# Fitting a nanobody to the helices of FAM136A

An arginine stands out on the helical surface of the scallop (Pectinidae) protein FAM136A, offering a binder a positive charge, hydrogen-bond donors and a long stem to lean on. Nearby lie methionines, leucines, glutamines and a few other charged residues. Here we vary a nanobody against this site. Every structure and outcome is a computed prediction, and none comes from an experiment.

The target sequence: MEAAQARVQNAVTARSEELEKGQIRSVEAEMYKCNLKCVENQSYSVEDKDHCLERCSSRMMQIQKYVQSEMEAYQNRLQRCAMDCQDKARDKMPASPKDGVVDKIRGELEKCMINCADSHVELVGPMFKRMGKSIASNKYS

The starting nanobody: QVQLVESGGGLVQAGGSLRLSCAASGFIDDPLVMAWYRQAPGKEREWVAAIAVAFGGTKYADSVKGRFTISRDNAKNTVYLQMNSLKPEDTAVYYCYVLGESHYWGQGTQVTVSA

Computed backbone of the complex, before any changes:
Amino acid sequence: MEAAQARVQNAVTARSEELEKGQIRSVEAEMYKCNLKCVENQSYSVEDKDHCLERCSSRMMQIQKYVQSEMEAYQNRLQRCAMDCQDKARDKMPASPKDGVVDKIRGELEKCMINCADSHVELVGPMFKRMGKSIASNKYS
Amino acid sequence: QVQLVESGGGLVQAGGSLRLSCAASGFIDDPLVMAWYRQAPGKEREWVAAIAVAFGGTKYADSVKGRFTISRDNAKNTVYLQMNSLKPEDTAVYYCYVLGESHYWGQGTQVTVSA
């Protein structure tokens, strides 16, 4: 199981870095430029400066919320797949299992969960490609 | 040689809350599933909740869904059951279960919910 969890994490980490560099970093740079203008304006009251800074961060906050929502949806799919594997194992487990029956059911459960991981690794690429397009167009569905 | 030890049981009024904990006395190799079962007097042991160790998926029996929450601490191999809105029919001995290299049962902790 540890190797399968690592495959999911590595795929997500690699695509997250690509998304950050390709789409998010430039939005962050524009936010800092905007922030600098807010802070340099000596005619602003403290309240005006704080409102200015809030406006500068609006797009980055939308992006963070969007990416978090997509990652939660992905994680929920993977979790449901693992729980279906567990349902099968529970349905097969007798009340008083004979020797070797627990080992067999455990092996089937682990294989099922590994298949969940690997099938969901294949979804990571398309998911991050979709997120990149949505961020680039500033349209979130 | 590995033993599961439940704690956090007790007497509580209806509508109250309890948090059960289950810790292993030693290392459990390759745990896949952690679960809670319960047995009321004169009844068969019934499944209550489960958590998959990989990915953290959870599932609940219909009788406790929305009231109970299973969770785990990866670092300690500890599983918890947060029980809210307790009812007299939740009165039972609660057992921890782990499916790893083999399957393990705890000794149980009594939960009593008074009307």

Residues are numbered sequentially along each chain, without an antibody scheme, which makes that arginine R106. The nanobody's CDR1 and CDR3 loops meet it, while CDR2 runs from target M1 and Q5 across to M83 and D87. Each design is made from the current lead, initially the starting nanobody, and compared with it.

## The CDR3 and CDR2 loops

Binder L99, in CDR3, only grazes target V102 and L109. What does L99R do?

Predicted binding is weaker, and the starting nanobody remains the lead. The variant has no reliable placement on the target, so its contacts are unknown. A positive charge may be unwelcome so near target R106 and two hydrophobic side chains.

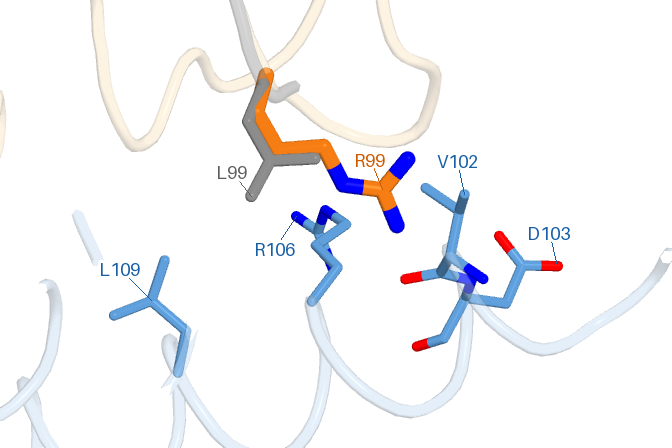
L99R laid onto the earlier design's pose, with the old side chain gray, the new one orange, and target V102, D103, R106 and L109 blue. In every panel, a dashed line is a polar contact in that particular model; the discussion ignores those that don't recur across predictions.

Binder F55, in CDR2, nestles among target M1, Q5, L78 and A117 and has a backbone hydrogen bond with Q79. How does F55N fare?

The calculation disfavors it, and F55 stays. No dependable bound arrangement emerges, plausibly because a small, polar asparagine cannot fill a largely hydrophobic hollow as a ring does.

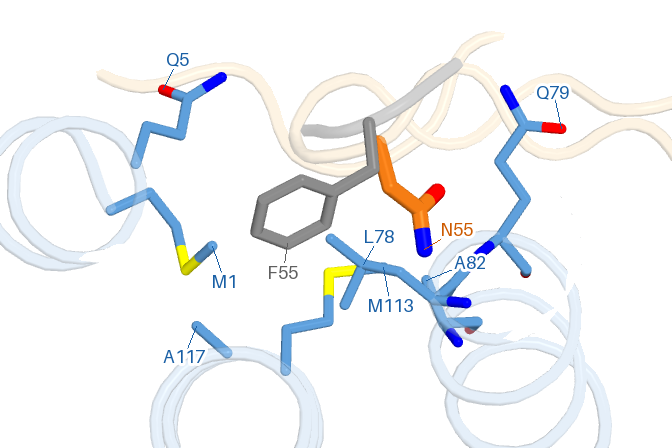
F55N laid onto the earlier pose, among target M1, Q5, L78, Q79 and A117.

Further along CDR2, G57 brushes target Q79 and M83, and T58 brushes M83. What follows from G57S together with T58N?

This design is expected to be a weaker binder and is set aside. Its position on the target is uncertain. Losing glycine's flexibility could strain the loop, but the two substitutions cannot be judged separately.

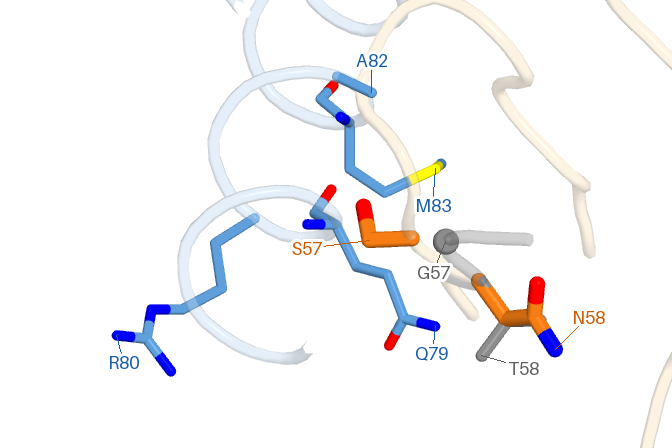
G57S and T58N laid onto the earlier pose, beside target Q79, R80, A82 and M83.

## Around the target's methionines

Binder A50 makes only glancing contact with target M83 and Q86. How does A50T compare?

The modelled interaction gets stronger, and this design becomes the current lead. T50 now rests against M83, which suggests that its branched side chain closes a small gap left by alanine.

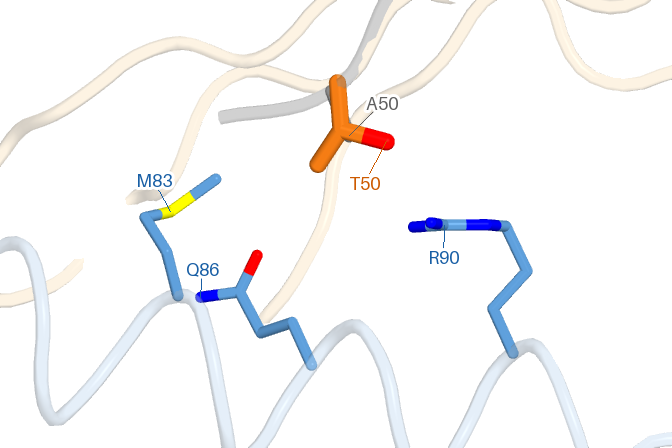
A50T with target M83, Q86 and R90.

With binder T50 against target M83, what happens when T50S removes its methyl group?

Predicted binding is far weaker, so threonine stays. The serine variant cannot be placed with confidence. In this version of the nanobody, the methyl group's contact with M83 may matter more than the hydroxyl that both residues share.

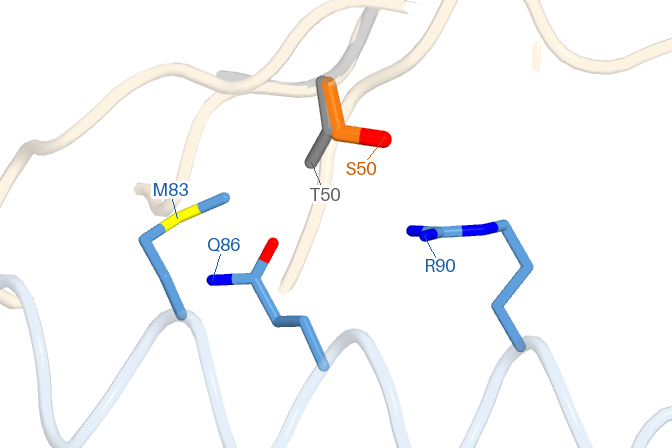
T50S with target M83, Q86 and R90.

Binder A54 lies against target Q5, while binder E101 just reaches target D103 and R106. What comes of pairing A54P with E101R?

The pair is favored by the calculation, and both are carried forward. P54 sits against target M1 and M113, whereas R101 still only skims D103 and R106. Elsewhere, binder D30 gains a backbone hydrogen bond with target R106, binder L32 meets target E110, and binder K59 comes near the similarly charged target R90. Proline may stiffen the loop and suit the methionines, though neither substitution is tested alone.

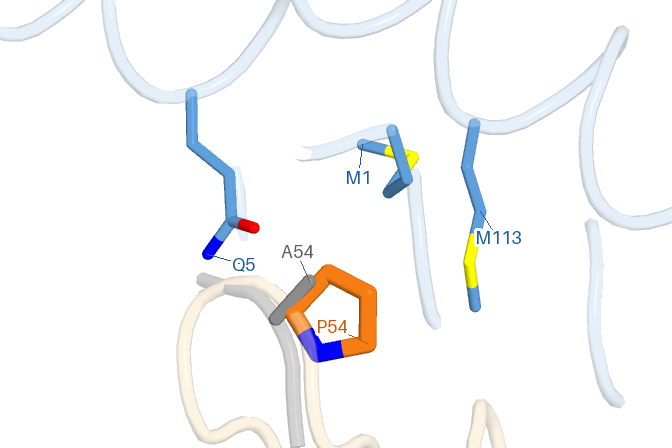
A54P with target M1, Q5 and M113.

Binder K59 touches target D87 and forms a salt bridge with it, close to R90. Does K59R change anything?

Predicted binding is about the same, and the lead keeps lysine. R59 lies against target M83 and bridges to both D84 and D87. An additional salt bridge may be worth little where water competes for the charges.

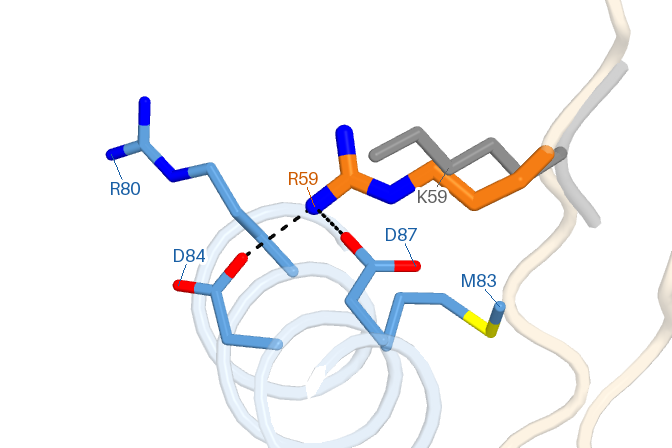
K59R with target R80, M83, D84 and D87.

In the current lead, binder T50 has only faint contact with target Q86 and R90. What does T50S do in this setting?

This time the modelled interaction is essentially unchanged, and T50 is retained. S50 lightly touches target M83, Q86 and R90. Threonine is no longer pressed against M83 in this lead, so there is probably less to lose. The cost of a substitution can depend on the rest of the binder.

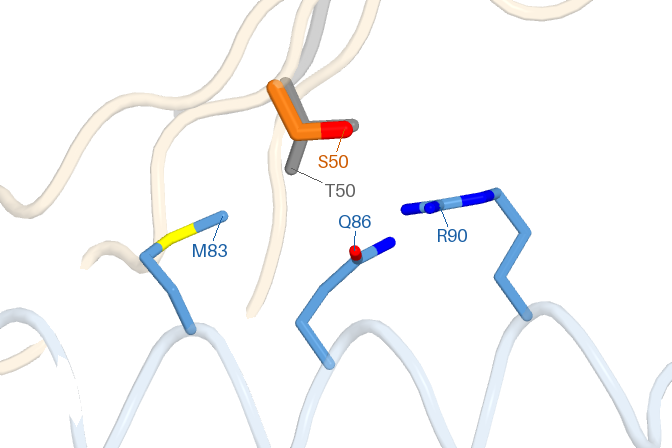
T50S in the newer lead, with target M83, Q86 and R90.

## The R106 helix and the flank of CDR2

Binder T58 grazes target M83, and binder L99 now leans on target R106. What is the effect of T58I with L99E?

The design is expected to be a much weaker binder, and neither substitution is kept. It has no trustworthy pose. Glutamate might seem a natural partner for R106, but replacing leucine's nonpolar contact with a partly buried charge could be costly. T58I may also contribute.

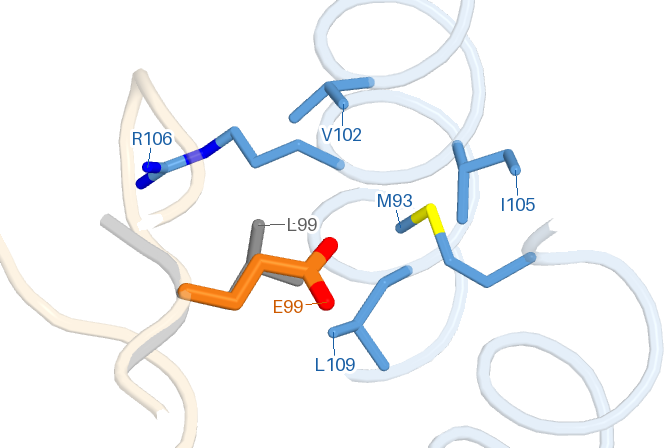
L99E laid onto the earlier pose, near target M93, V102, I105, R106 and L109.

Binder S102, in CDR3, has no lasting contact with the target. Does S102A matter?

The calculation has no real preference, and serine stays. Alanine makes no steady contact either, which probably explains the indifference. Binder K59 is no longer close to target R90, with no evident benefit.

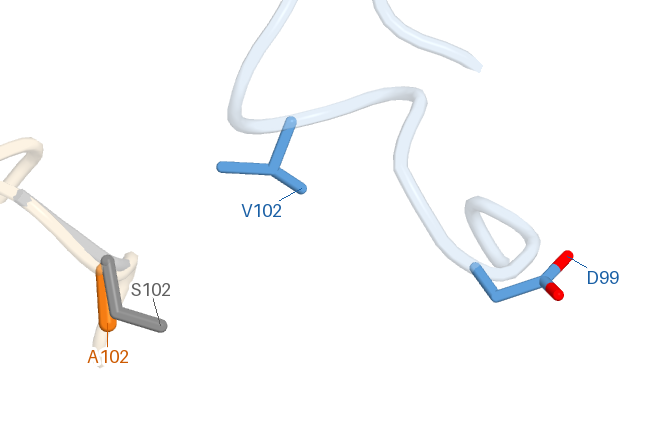
Binder S102A with target D99 and V102.

Back at binder L99, which rests on target R106, how does the larger, aromatic side chain of L99W perform?

The modelled interaction gets much weaker, so L99 remains. No convincing complex is predicted, and tryptophan may simply be too bulky. Together with the arginine and glutamate designs, this suggests a space suited to a moderately sized, uncharged side chain.

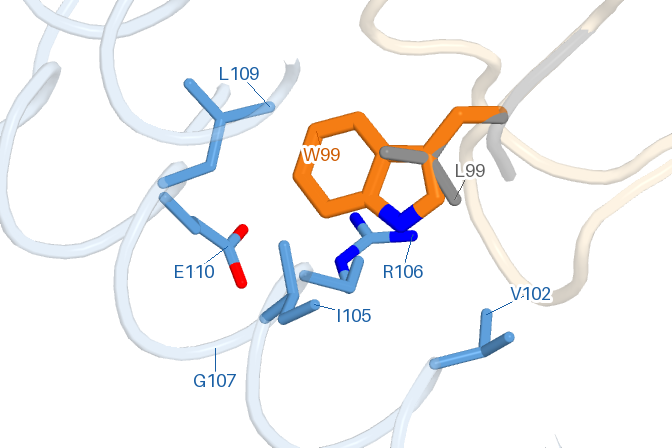
L99W laid onto the earlier pose, near target V102, I105, R106, L109 and E110.

Binder G57 skims target Q79 and M83, and binder G100 makes a backbone hydrogen bond with target R106. What happens with G57R and G100E?

The calculation strongly disfavors the pair, and both glycines stay. The variant's contacts cannot be read with confidence. Either long side chain could crowd the interface or distort a turn that relies on glycine.

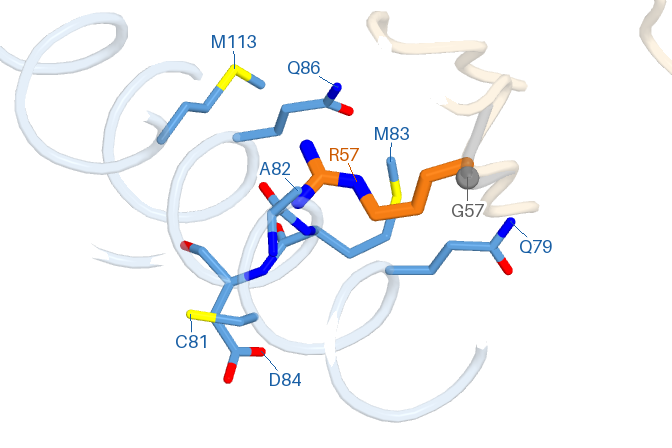
G57R laid onto the earlier pose, near target Q79, A82, M83, D84 and Q86.

In CDR1, binder D30 holds target R106 through a salt bridge and a backbone hydrogen bond, but sits near the negative target E110. Where does D30W leave the design?

Predicted binding is far weaker, and the lead keeps D30. The variant finds no well-defined position. Giving up the charge pairing with R106 and accommodating a large ring probably outweigh any relief from repulsion by E110.

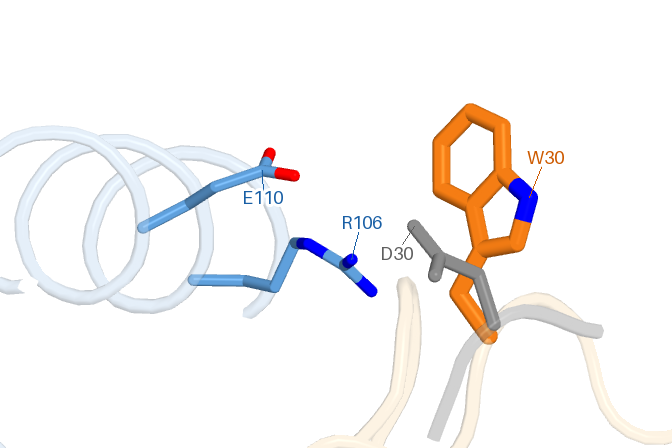
D30W laid onto the earlier pose, with target R106 and E110.

## The L78 hollow, Q86 and the interface rim

Binder V33 lies against target Q86. Binder F55 contacts target M1, Q5, L78 and A117, now with backbone hydrogen bonds to Q75 and Q79. What do V33S and F55W do together?

This design is expected to be a stronger binder and becomes the current lead. S33 hydrogen-bonds to target Q86, which also gains a backbone hydrogen bond with binder L32 and contact with binder A52. W55 keeps the old ring's packing partners and adds target A82 and M113, retaining the bond to Q79 but not to Q75. A polar partner for glutamine and a fuller hollow are both plausible reasons, and their shares are unknown.

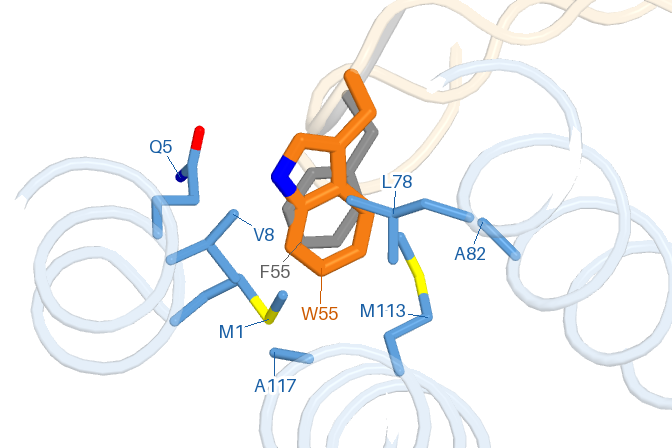
F55W with target M1, Q5, V8, L78, A82, M113 and A117.

Next door, binder G56 scarcely reaches target Q79. What about G56N?

Predicted binding is stronger, and N56 joins the lead. Asparagine has the same marginal contact with Q79, so the contacts do not explain the gain.

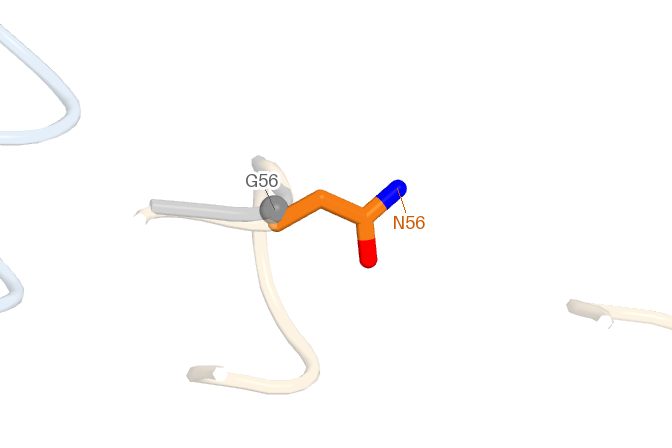
G56N, with no target residue close enough to be drawn.

Binder S102 now brushes target V102. How does the design respond to S102F?

The modelled interaction gets weaker, and the substitution is dropped. Phenylalanine finds no steady partner, and binder R101 loses the packing against target R106 that it has in the lead. Since alanine was tolerated here earlier, the ring's bulk may be disturbing CDR3.

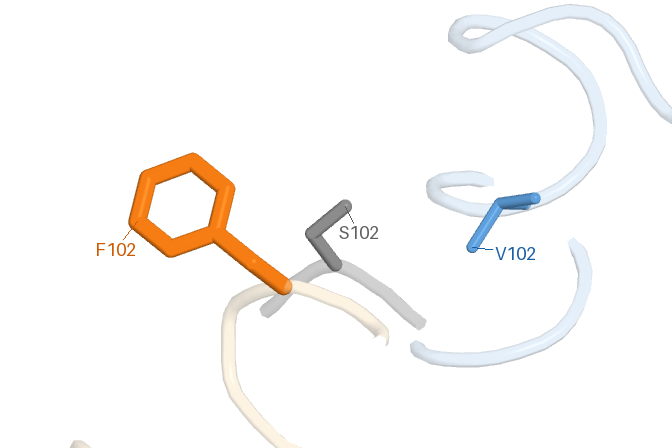
Binder S102F with target V102.

Binder W55 sits among target M1, Q5, L78, A82 and A117, with its backbone bond to Q79, while binder T58 grazes target M83. What results from W55T with T58F?

Predicted binding is much weaker, leaving the lead as it is. T55 keeps only the contact with A82, and F58 still only grazes M83. Emptying the hollow is the likely cause, in line with F55N, although T58F could share responsibility.

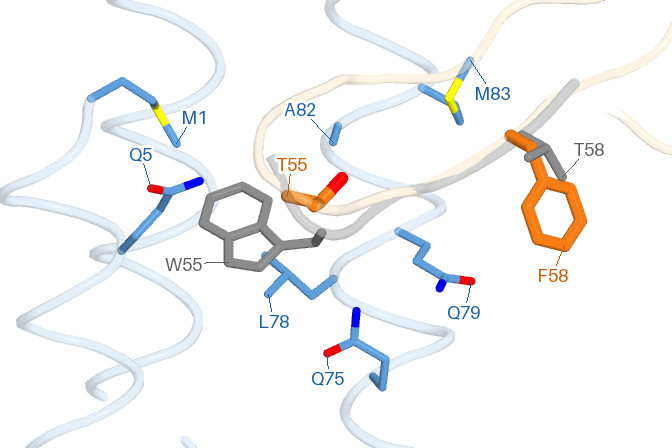
W55T and T58F with target M1, Q5, L78, Q79, A82 and M83.

In the current lead, binder T50 again rests on target M83, and W55 occupies the hollow by target L78 and A82. What if T50A and W55F restore the starting residues?

The combination is disfavored by the calculation, so T50 and W55 stay. A50 only brushes target M83 and Q86, while F55 keeps most of tryptophan's contacts, exchanging target A82 for V8. Binder L32 loses its backbone bond with target Q86. Binder A52 gains one and shifts its packing from Q86 to A82, and binder K59 meets target M83. Either smaller side chain may make for a looser fit.

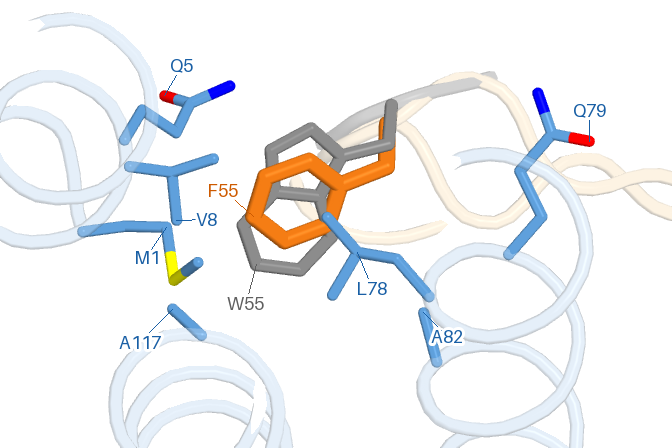
W55F with target M1, Q5, V8, L78, Q79, A82 and A117.

## The interface as a whole

The best design overall carries V33S, A50T, A54P, F55W, G56N and E101R. It is expected to be a far stronger binder than the starting nanobody, and its interface is predicted with confidence.

Its sequence: QVQLVESGGGLVQAGGSLRLSCAASGFIDDPLSMAWYRQAPGKEREWVATIAVPWNGTKYADSVKGRFTISRDNAKNTVYLQMNSLKPEDTAVYYCYVLGRSHYWGQGTQVTVSA

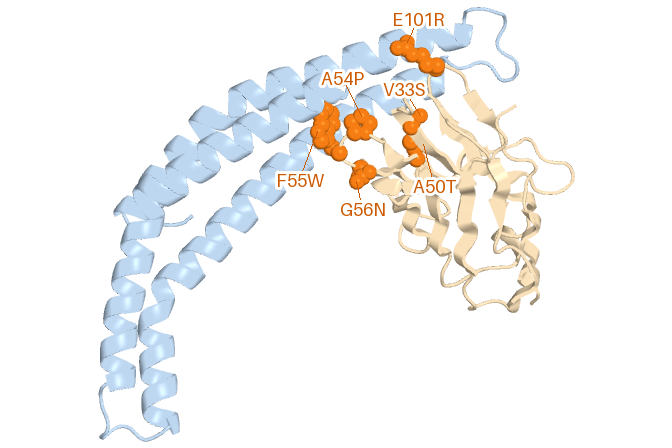
The whole final complex, with the target pale blue, the binder pale orange, and side chains that differ from the start as orange spheres.

The predictions favor a large aromatic residue at binder position 55, in the hollow formed by target M1, Q5, L78, A82 and A117. Beside it, proline at 54 meets target M1, Q5 and M113, and serine at 33 offers target Q86 a hydrogen bond. Tryptophan, proline and serine each arrive in a paired substitution, as does R101, so their individual worth is uncertain. Threonine at 50, against target M83, and asparagine at 56 are each favored on their own.

Around target R106, the predictions favor aspartate at binder position 30 for a salt bridge and a medium-sized hydrophobic residue, leucine, at 99. Binder L32 also lies against R106 and its neighbors, W47 against target R90, and H103 against target P97 and V102, though these three are never varied. Either lysine or arginine at binder position 59 pairs with target D87.

The calculations argue against small polar residues at binder position 55, charge or great bulk at 99, and large rings at 30 or 102. Designs that replace binder G57, T58 or G100 are also disfavored, but only as paired substitutions, so keeping those residues is a cautious choice.